Q: The target is acetolactate synthase, possibly one domain of it, and the binder is a nanobody. These are the two starting sequences.
Target: MKLAAALVLAATPALAIDVPSGQPVDLQEVLVDEIGAETWLRFRFTAPQIARDGGHIGHAQAGPDMAFLCDTLVIPYMAQYALAGDMIVISLADRVTEFGAVDPDATQFFEAFRVNGDTCIWEAL
Starting nanobody: EVQLVESGGGLVQPGGSLRLSCTASGMISRISALGWYRQAPGNQRELAATIFSSGRTMYADSVKGRFTISRDKNTVYLQMNSLKPEDTAVYYCHLFLLDPLGEFQSYWGQGTQVTVSS

Modelled complex:
């Protein structure tokens, strides 16, 4: 007898994106959005714990998460892909959403930033 | 391989001070953030303080004015003053970097216990 304990590696290591609140976040997509003479880069993430039903992360905790993502992920991402933009918009949604579509059941937070060198400067919209 | 070595934890009375240190070694390229998260029993791990590659810092609201993060090359320090019982937690060094292949990687230390007890 032998005991064959096969370790089944269900290995889809999602990128581990660690943010200040400790909530799980995943990058859904990056959009280049031309608004008049400006280029806006939209970094759209999913964050299930912000959901109105069953979640516990409100905007007060999610705001610092988005600022952290700007400095730690967005800045290097822009350098890696040679992207430039006049405005950075970071959004969290409790589920995958289509940009521009209305989904009354989805919870979404967002913040805007301008880039100065290698730092993100929060921008009230 | 990247290694994070933490030190400086311990037991301290309320109002006391501790200084944590963490040294990152191995293949260290393009650090995006190097800092400290903490986890009290029953809670999610949360940011205490971090310093970004730009030199800008971020602190949890609960520690602002009492904690100071600083960095010297691949070593980060957390000076913790005016410690309170609610600061009791395991403190983890955290490194977020962009590796040479362009992938983001997150590394954690093994944790150091800080206990603030009257």
């Amino acid at each position: 007898m032998k005991l064959a304990a096969a370790l089944v590696l269900a290995a889809t290591p999602a990128l581990a994106i660690d943010v200040p609140s400790g909530q799980p976040v995943d990058l859904q997509e990056v959009l280049v959005d031309e608004i008049g003479a400006e280029t806006w880069l939209r970094f759209r993430f999913t964050a299930p714990q912000i959901a109105r039903d069953g979640g516990h992360i409100g905007h007060a905790q999610a705001g610092p998460d988005m600022a952290f993502l700007c400095d730690t992920l967005v800045i290097p991402y822009m350098a890696q892909y040679a992207l430039a933009g006049d405005m950075i918009v970071i959004s969290l949604a409790d589920r995958v959403t289509e940009f521009g579509a209305v989904d009354p059941d989805a919870t979404q937070f967002f913040e805007a930033f301008r880039v100065n060198g290698d730092t993100c400067i929060w921008e009230a919209l | 391989e990247v290694q994070l070595v933490e030190s400086g934890g311990g037991l301290v009375q309320p109002g006391g001070s501790l200084r944590l240190s963490c040294t990152a070694s191995g293949m260290i390229s393009r650090i995006s953030a190097l800092g400290w998260y903490r986890q009290a029993p029953g809670n999610q791990r949360e940011l205490a303080a971090t310093i970004f590659s730009s030199g800008r810092t971020m602190y949890a609201d609960s520690v602002k004015g009492r904690f100071t993060i600083s960095r010297d090359k691949n070593t980060v320090y957390l000076q913790m003053n005016s410690l309170k019982p609610e600061d009791t937690a395991v403190y983890y060094c955290h490194l977020f970097l962009l590796d040479p292949l362009g992938e983001f990687q997150s590394y954690w230390g093994q944790g150091t216990q800080v206990t603030v007890s009257s």
Where do they meet?

A: The modelled site on the target combines a helical surface (Phe68, Asp71, Thr72, Leu73, Pro76), a loop around Asp18 to Gly22, and a chain end near Asp118. It is greasy in the middle, with acidic residues around it. On the nanobody, CDR2 supplies Phe52 against target Phe68, Asp71 and Thr72, and Arg56 in a salt bridge with target Asp71. CDR3 supplies Phe104 against Leu73 and Pro76, and Ser106 hydrogen-bonded to Asp18. Framework Leu47 pairs backbone to backbone with target Pro20. Numbers simply count along each chain. The structures and the binding outcomes discussed here all come from computer prediction; none has been measured.

Q: Take the starting design as the incumbent. What happens with leucine in place of Ser32 in CDR1 and tryptophan in place of Met58 in CDR2?

A: This variant is predicted to impair binding severely, so the incumbent stays. Ser32 had hydrogen-bonded to the backbone of target Thr72, and Met58 had rested on Ala67 and Phe68. The model finds no reliable placement for the variant, so no new contacts can be read. Tryptophan's extra bulk may be a problem at 58, but the paired substitutions can't be separated.

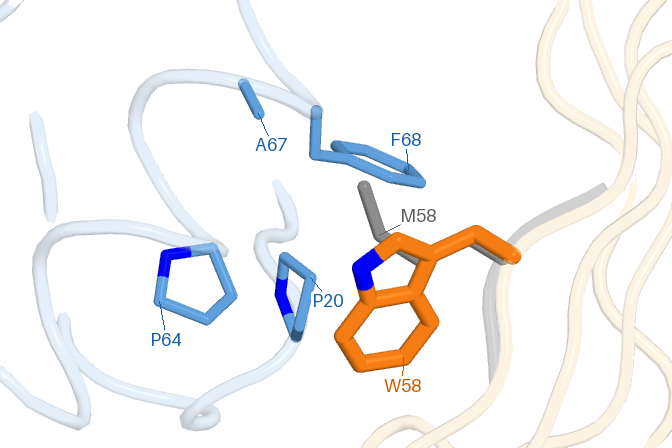
Tryptophan in place of Met58, laid onto the earlier design's pose, near target Pro64, Ala67 and Phe68; the old side chain is gray, the new one orange and the target's residues blue. The close-ups each come from a single predicted structure, whose polar contacts are dashed; only those that persist from model to model count as bonds in the text.

Q: What does glutamine in place of Ser106, in CDR3, do on its own?

A: Predicted binding is far stronger, and this variant becomes the incumbent. Ser106 made one hydrogen bond to target Asp18. Gln106 keeps a bond to that side chain, adds bonds to the backbone of Ala16 and Asp18, and lies against Asp18. Elsewhere, the backbone of Gly102 now bonds to target Gln80, and Trp108 bonds to Asp18. The likely reason is reach: glutamine is longer than serine and still polar.

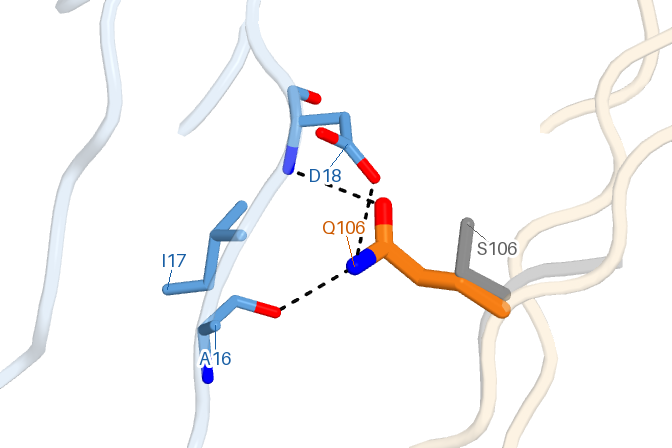
Glutamine in place of Ser106, with target Ala16, Ile17 and Asp18.

Q: On that new incumbent, what about tyrosine in place of Arg56 in CDR2?

A: It is expected to be a far weaker binder, and the incumbent is kept. Arg56 holds a salt bridge with target Asp71 and a hydrogen bond to the backbone of Cys120. With tyrosine the predicted complex loses its definition, leaving no contacts to compare. Tyrosine carries no positive charge to offer Asp71, which probably matters here.

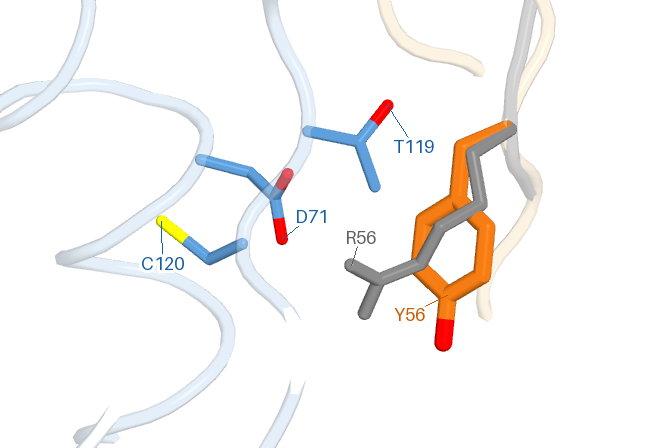
Tyrosine in place of Arg56, laid onto the earlier design's pose, with target Asp71, Thr119 and Cys120.

Q: Consider three substitutions together: threonine in place of Phe52 in CDR2, and in CDR3 aspartate in place of His94 and tyrosine in place of Phe104.

A: The trio is predicted to weaken binding greatly, so nothing is carried forward. Phe52 had covered target Phe68 and Asp71, His94 had only grazed Asp18, and Phe104 had sat among Leu15, Leu73, Pro76 and Tyr77. The variant has no trustworthy pose. A new negative charge near Asp18 is one plausible fault, though the prediction can't assign blame among the three.

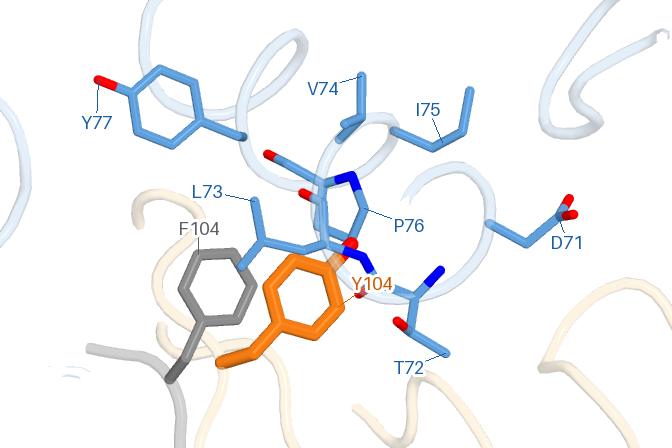
Tyrosine in place of Phe104, laid onto the earlier design's pose, near target Leu73, Pro76 and Tyr77.

Q: And serine in place of Arg30 with alanine in place of Ser32, both in CDR1, plus threonine in place of Gln106?

A: Binding is again predicted to be far weaker, and the incumbent stands. Arg30 had no lasting contact with the target. Ser32 had its hydrogen bond to the backbone of Thr72, and Gln106 its polar network around Ala16 and Asp18. None of these can be traced in the variant, whose placement is uncertain. Alanine offers neither serine's hydroxyl nor much greasy surface, which may contribute, but the substitutions came together.

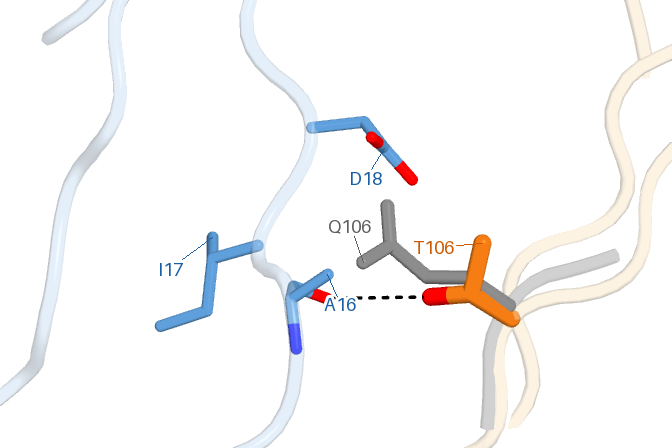
Threonine in place of Gln106, with target Ala16, Ile17 and Asp18.

Q: What of asparagine in place of Arg56, leucine in place of Met58 and proline in place of Gln106?

A: This variant is expected to be a much weaker binder, so the incumbent doesn't change. At stake were Arg56's salt bridge with target Asp71, Met58's contact with Ala67 and Phe68, and Gln106's bonds to Ala16 and Asp18. No dependable pose replaces them. Asparagine, like tyrosine before it, removes the positive charge facing Asp71; that could explain part of the loss, but not provably.

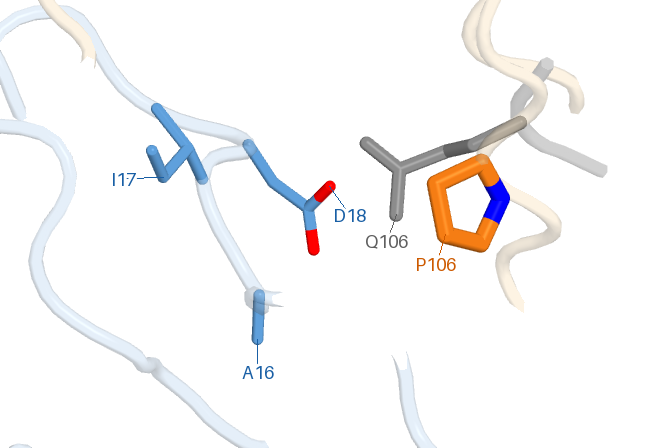
Proline in place of Gln106, with target Ala16, Ile17 and Asp18.

Q: Now methionine in place of Phe52 and asparagine in place of Ser54, both in CDR2.

A: The pair is predicted to improve binding plainly and becomes the incumbent. Phe52 had touched target Phe68 and Asp71; Met52 touches Asp71 and Thr72. Ser54 had only lain against Asp118, whereas Asn54 also hydrogen-bonds to Asp71 and to the backbone of Asp118. Nearby, Ala33 meets Phe68, Gln44 meets Gly22, and Met58 trades Ala67 for Pro20. Asparagine's polar amide probably suits this acidic corner, though the pair isn't tested apart.

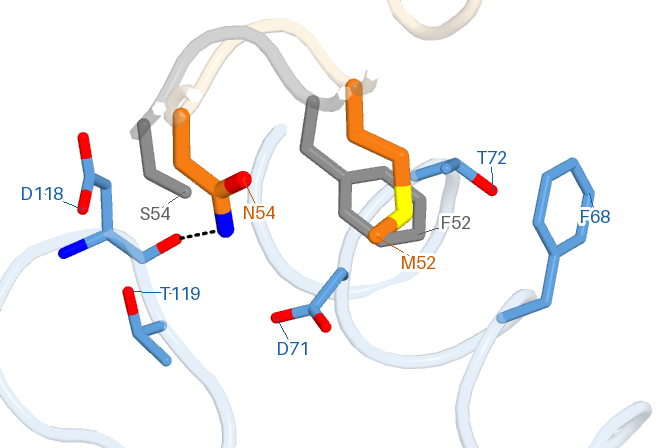
Methionine in place of Phe52 and asparagine in place of Ser54, with target Phe68, Asp71, Thr72, Asp118 and Thr119.

Q: From there, try leucine in place of Ser32, glycine in place of Ser53 in CDR2, and threonine in place of Gln106.

A: Predicted binding is stronger by a clear step, and all three substitutions are carried forward. Leu32 gives up the hydrogen bond at target Thr72 and rests on Pro76 instead. Residue 53 has no lasting contact before or after. Thr106 merely grazes Asp18, losing most of what Gln106 had there. Met52 now reaches Phe68 and Phe104 reaches Leu15, while Tyr37 loses Pro20 and Phe96 loses Leu73. A greasy leucine against Pro76 is a reasonable source of the gain, but the trio shares the credit.

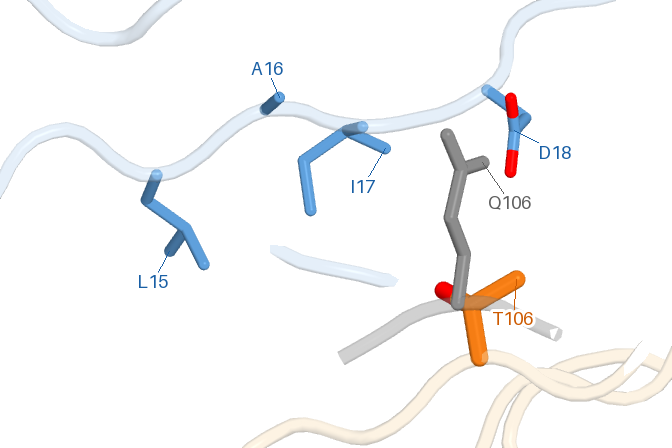
Threonine in place of Gln106, with target Leu15, Ala16, Ile17 and Asp18.

Q: What if serine returns in place of Leu32, with threonine in place of Asp99 in CDR3?

A: That is predicted to weaken binding, and the incumbent with Leu32 remains. Ser32 recovers its hydrogen bond to the backbone of target Thr72 but leaves Pro76. Residue 99 has no steady contact either way. Arg56 and Phe96 gain contacts with Asp71 and Leu73, while Gly102 loses its backbone bond to Gln80. The result fits a preference for a greasy side chain at 32, with the change at 99 as a caveat.

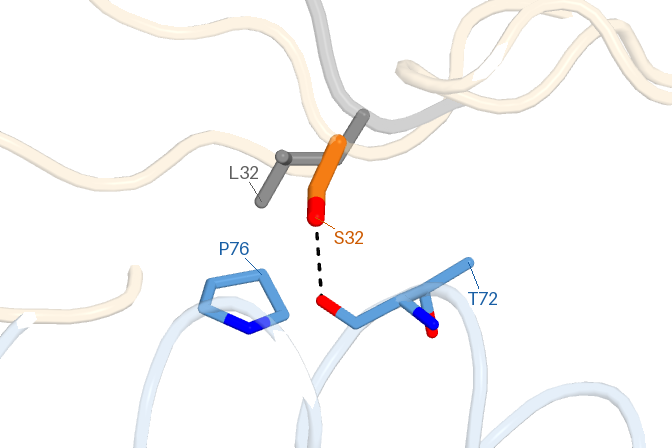
Serine in place of Leu32, with target Thr72 and Pro76.

Q: Does leucine in place of Thr50, in CDR2, change the picture?

A: It is expected to be a weaker binder, so Thr50 stays. Both side chains rest on target Phe68. The variant even gains a contact from Tyr37 to Pro20 and a hydrogen bond from Asn54 to Thr119. The listed contacts don't explain the loss.

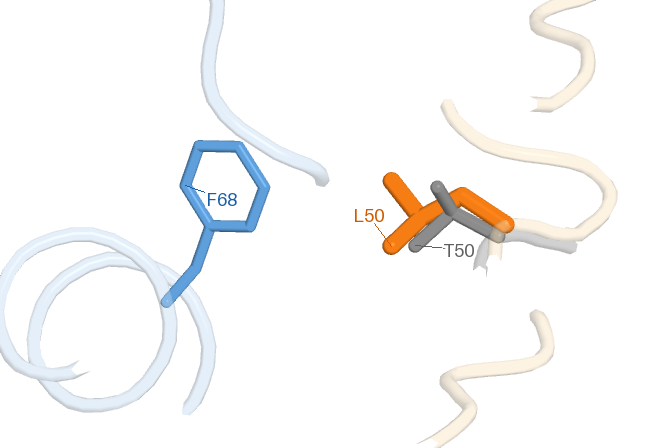
Leucine in place of Thr50, with target Phe68.

Q: And tryptophan in place of Asn54?

A: Binding is predicted to be far weaker, and the incumbent is retained. Asn54 bonds to target Asp71 and to the backbone of Asp118; with tryptophan, no reliable interface emerges. Swapping a small polar side chain for a large, mostly greasy one probably suits this acidic corner poorly.

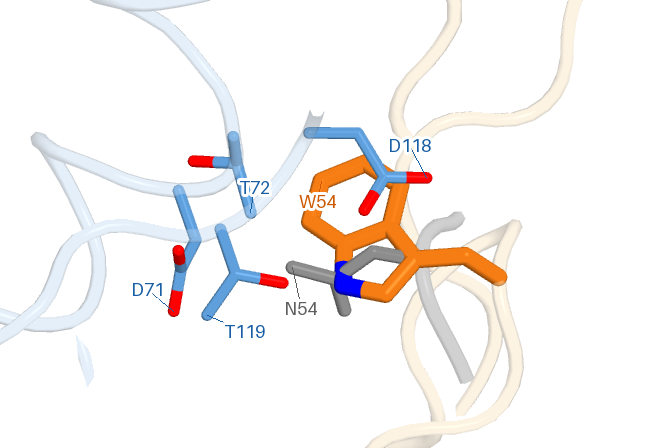
Tryptophan in place of Asn54, laid onto the earlier design's pose, with target Asp71, Thr72, Asp118 and Thr119.

Q: Next, histidine in place of Phe96 in CDR3.

A: This substitution is predicted to impair binding, so Phe96 is kept. Phe96 lies against target Ile17 and Thr72. His96 keeps Ile17 and hydrogen-bonds to the backbone of Thr72. Also, His94 gains a bond to Asp18, and Asn54 exchanges its bond to Asp71 for one to Thr119. Histidine is more polar than phenylalanine, so weaker greasy cover may outweigh the added bonds.

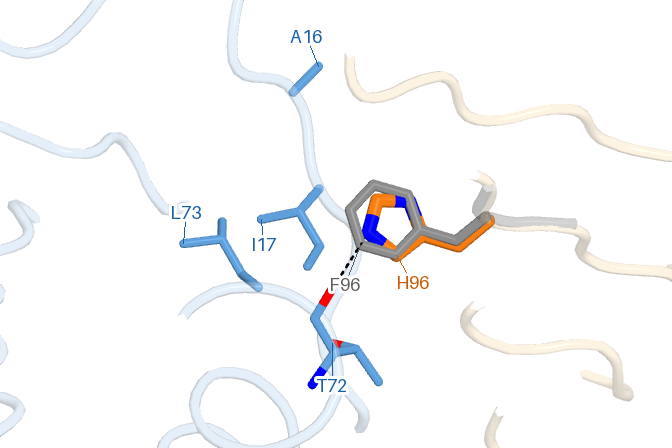
Histidine in place of Phe96, with target Ala16, Ile17, Thr72 and Leu73.

Q: Three more in CDR3: tyrosine in place of Phe96, glutamate in place of Gly102 and tryptophan in place of Phe104.

A: Predicted binding is essentially unchanged, and the incumbent stays. Tyr96 leaves target Ile17 but touches Asp18, Phe68 and Thr72 and bonds to the backbone of Ala16 and Asp18. Glu102 keeps the backbone bond to Gln80 and also lies against it. Trp104 holds Phe104's contacts, adds Ala16 and Gln80, and bonds to the backbone of Thr72. Meanwhile Leu32 shifts from Pro76 to Thr72, and Trp108 loses Asp18. These losses may offset the gains; more contacts don't guarantee a better prediction.

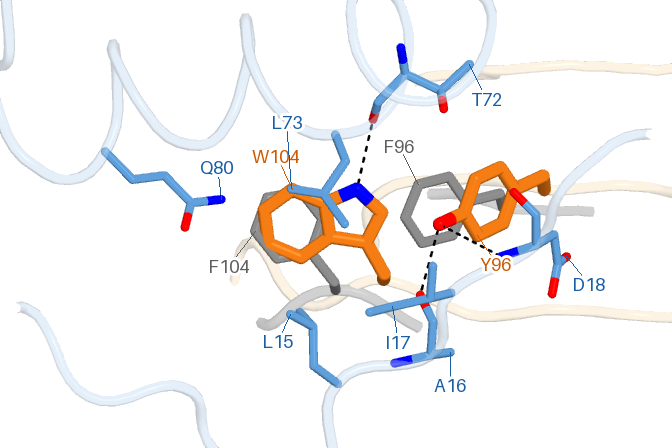
Tryptophan in place of Phe104 and tyrosine in place of Phe96, with target Leu15, Ile17, Asp18, Thr72 and Gln80.

Q: How about aspartate in place of Leu32, proline in place of Ala33 in CDR1, and isoleucine in place of Met52?

A: The variant is expected to bind far more weakly, and the incumbent holds. Leu32 had met target Pro76, Ala33 had met Phe68, and Met52 had spanned Phe68, Asp71 and Thr72. No firm pose survives. A charged aspartate is a poor substitute for leucine's greasy contact, which may be part of the problem, but the three can't be disentangled.

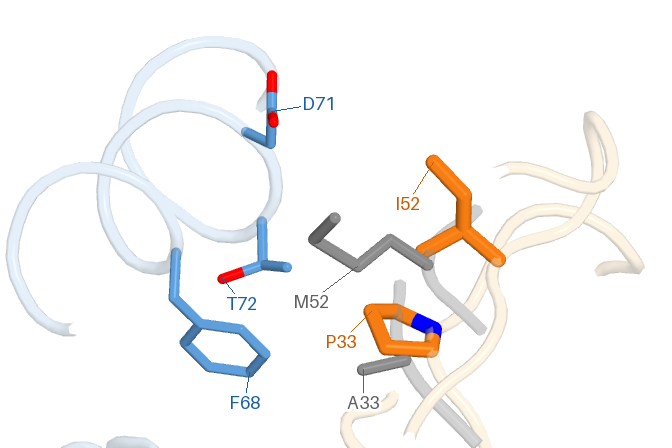
Isoleucine in place of Met52 and proline in place of Ala33, laid onto the earlier design's pose, with target Phe68, Asp71 and Thr72.

Q: Leucine in place of Arg56, alanine in place of Gly102 and tryptophan in place of Phe104?

A: Together they are predicted to weaken binding greatly, leaving the incumbent in place. Arg56's salt bridge with target Asp71 and its bond to the Cys120 backbone vanish; Leu56 only brushes Asp71 and Thr119. Ala102 touches Gln80 but lacks the backbone bond. Trp104 keeps Leu73 and Tyr77, gains Leu27, and loses Leu15 and Pro76. Met58 also loses Pro64. The missing positive charge at 56 is the likeliest contributor, though not an isolated one.

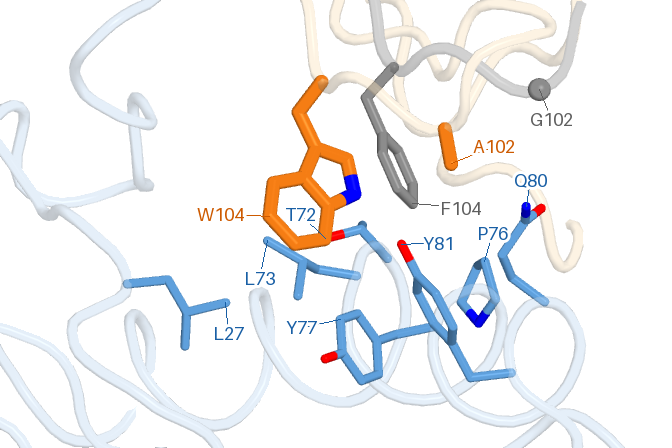
Tryptophan in place of Phe104 and alanine in place of Gly102, with target Leu27, Leu73, Pro76, Tyr77 and Gln80.

Q: And asparagine in place of Leu32, with tyrosine in place of Leu98 and isoleucine in place of Pro100, both in CDR3?

A: Predicted binding is far weaker, so the incumbent is unchanged. Asn32 swaps target Pro76 for Thr72, with a hydrogen bond to its backbone. Tyr98 rests on Gln80, which Leu98 only skimmed, and residue 100 stays without steady contact. Phe96 gains Leu73, but Met58 loses Pro64 and Gly102 loses its backbone bond to Gln80. Losing leucine's greasy contact at 32 may hurt, as with serine there, yet the trio hides each share.

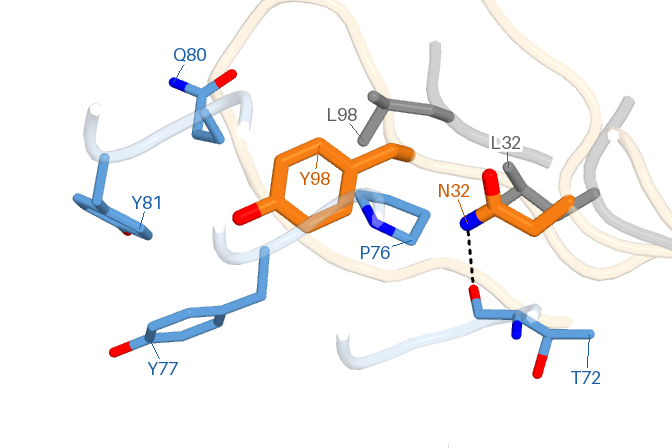
Asparagine in place of Leu32 and tyrosine in place of Leu98, with target Thr72, Pro76, Tyr77 and Gln80.

Q: Which design stands as the overall best?

A: It is the incumbent carrying Leu32, Met52, Gly53, Asn54 and Thr106, predicted to bind far more strongly than the starting nanobody.
Best design: EVQLVESGGGLVQPGGSLRLSCTASGMISRILALGWYRQAPGNQRELAATIMGNGRTMYADSVKGRFTISRDKNTVYLQMNSLKPEDTAVYYCHLFLLDPLGEFQTYWGQGTQVTVSS

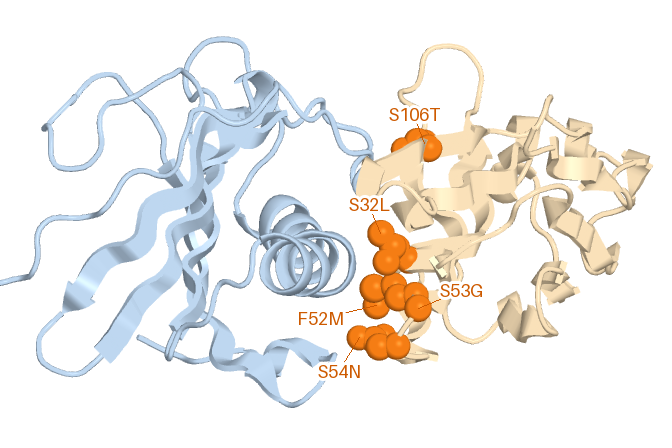
The whole final complex, with the target pale blue, the nanobody pale orange, and the side chains that differ from the start shown as orange spheres.

Q: What, then, does this target want from a binder?

A: The predictions favor a positive charge at 56, facing target Asp71. Arginine is the safest choice: tyrosine fails there alone, and asparagine and leucine fail in combinations. At 54 they favor a small polar side chain; asparagine arrives with a gain, shared with Met52, and tryptophan fails alone.

Over the greasy helical surface, the best design uses Leu32, Met52, Met58, Phe96 and Phe104. At 32, leucine does well once the rest of the interface suits it, while serine, asparagine and aspartate accompany losses; its failure beside Trp58 shows that context matters. At 96, an aromatic, greasy side chain looks preferable to histidine, and tyrosine is tolerated in company. Tryptophan at 104 gives mixed results depending on its partners. Replacements at 58 appear only in failed combinations, so keeping methionine is cautious rather than proven. Thr50 is best left alone, though the reason is unclear.

At 106, glutamine clearly beats serine early on, but threonine is accepted later alongside Leu32 and Gly53, so a strong polar grip on Asp18 seems helpful rather than essential. The predictions advise against giving up the charge at 56, putting bulk at 54, or judging a variant by its number of contacts alone. Whether any of these designs binds in reality remains unknown.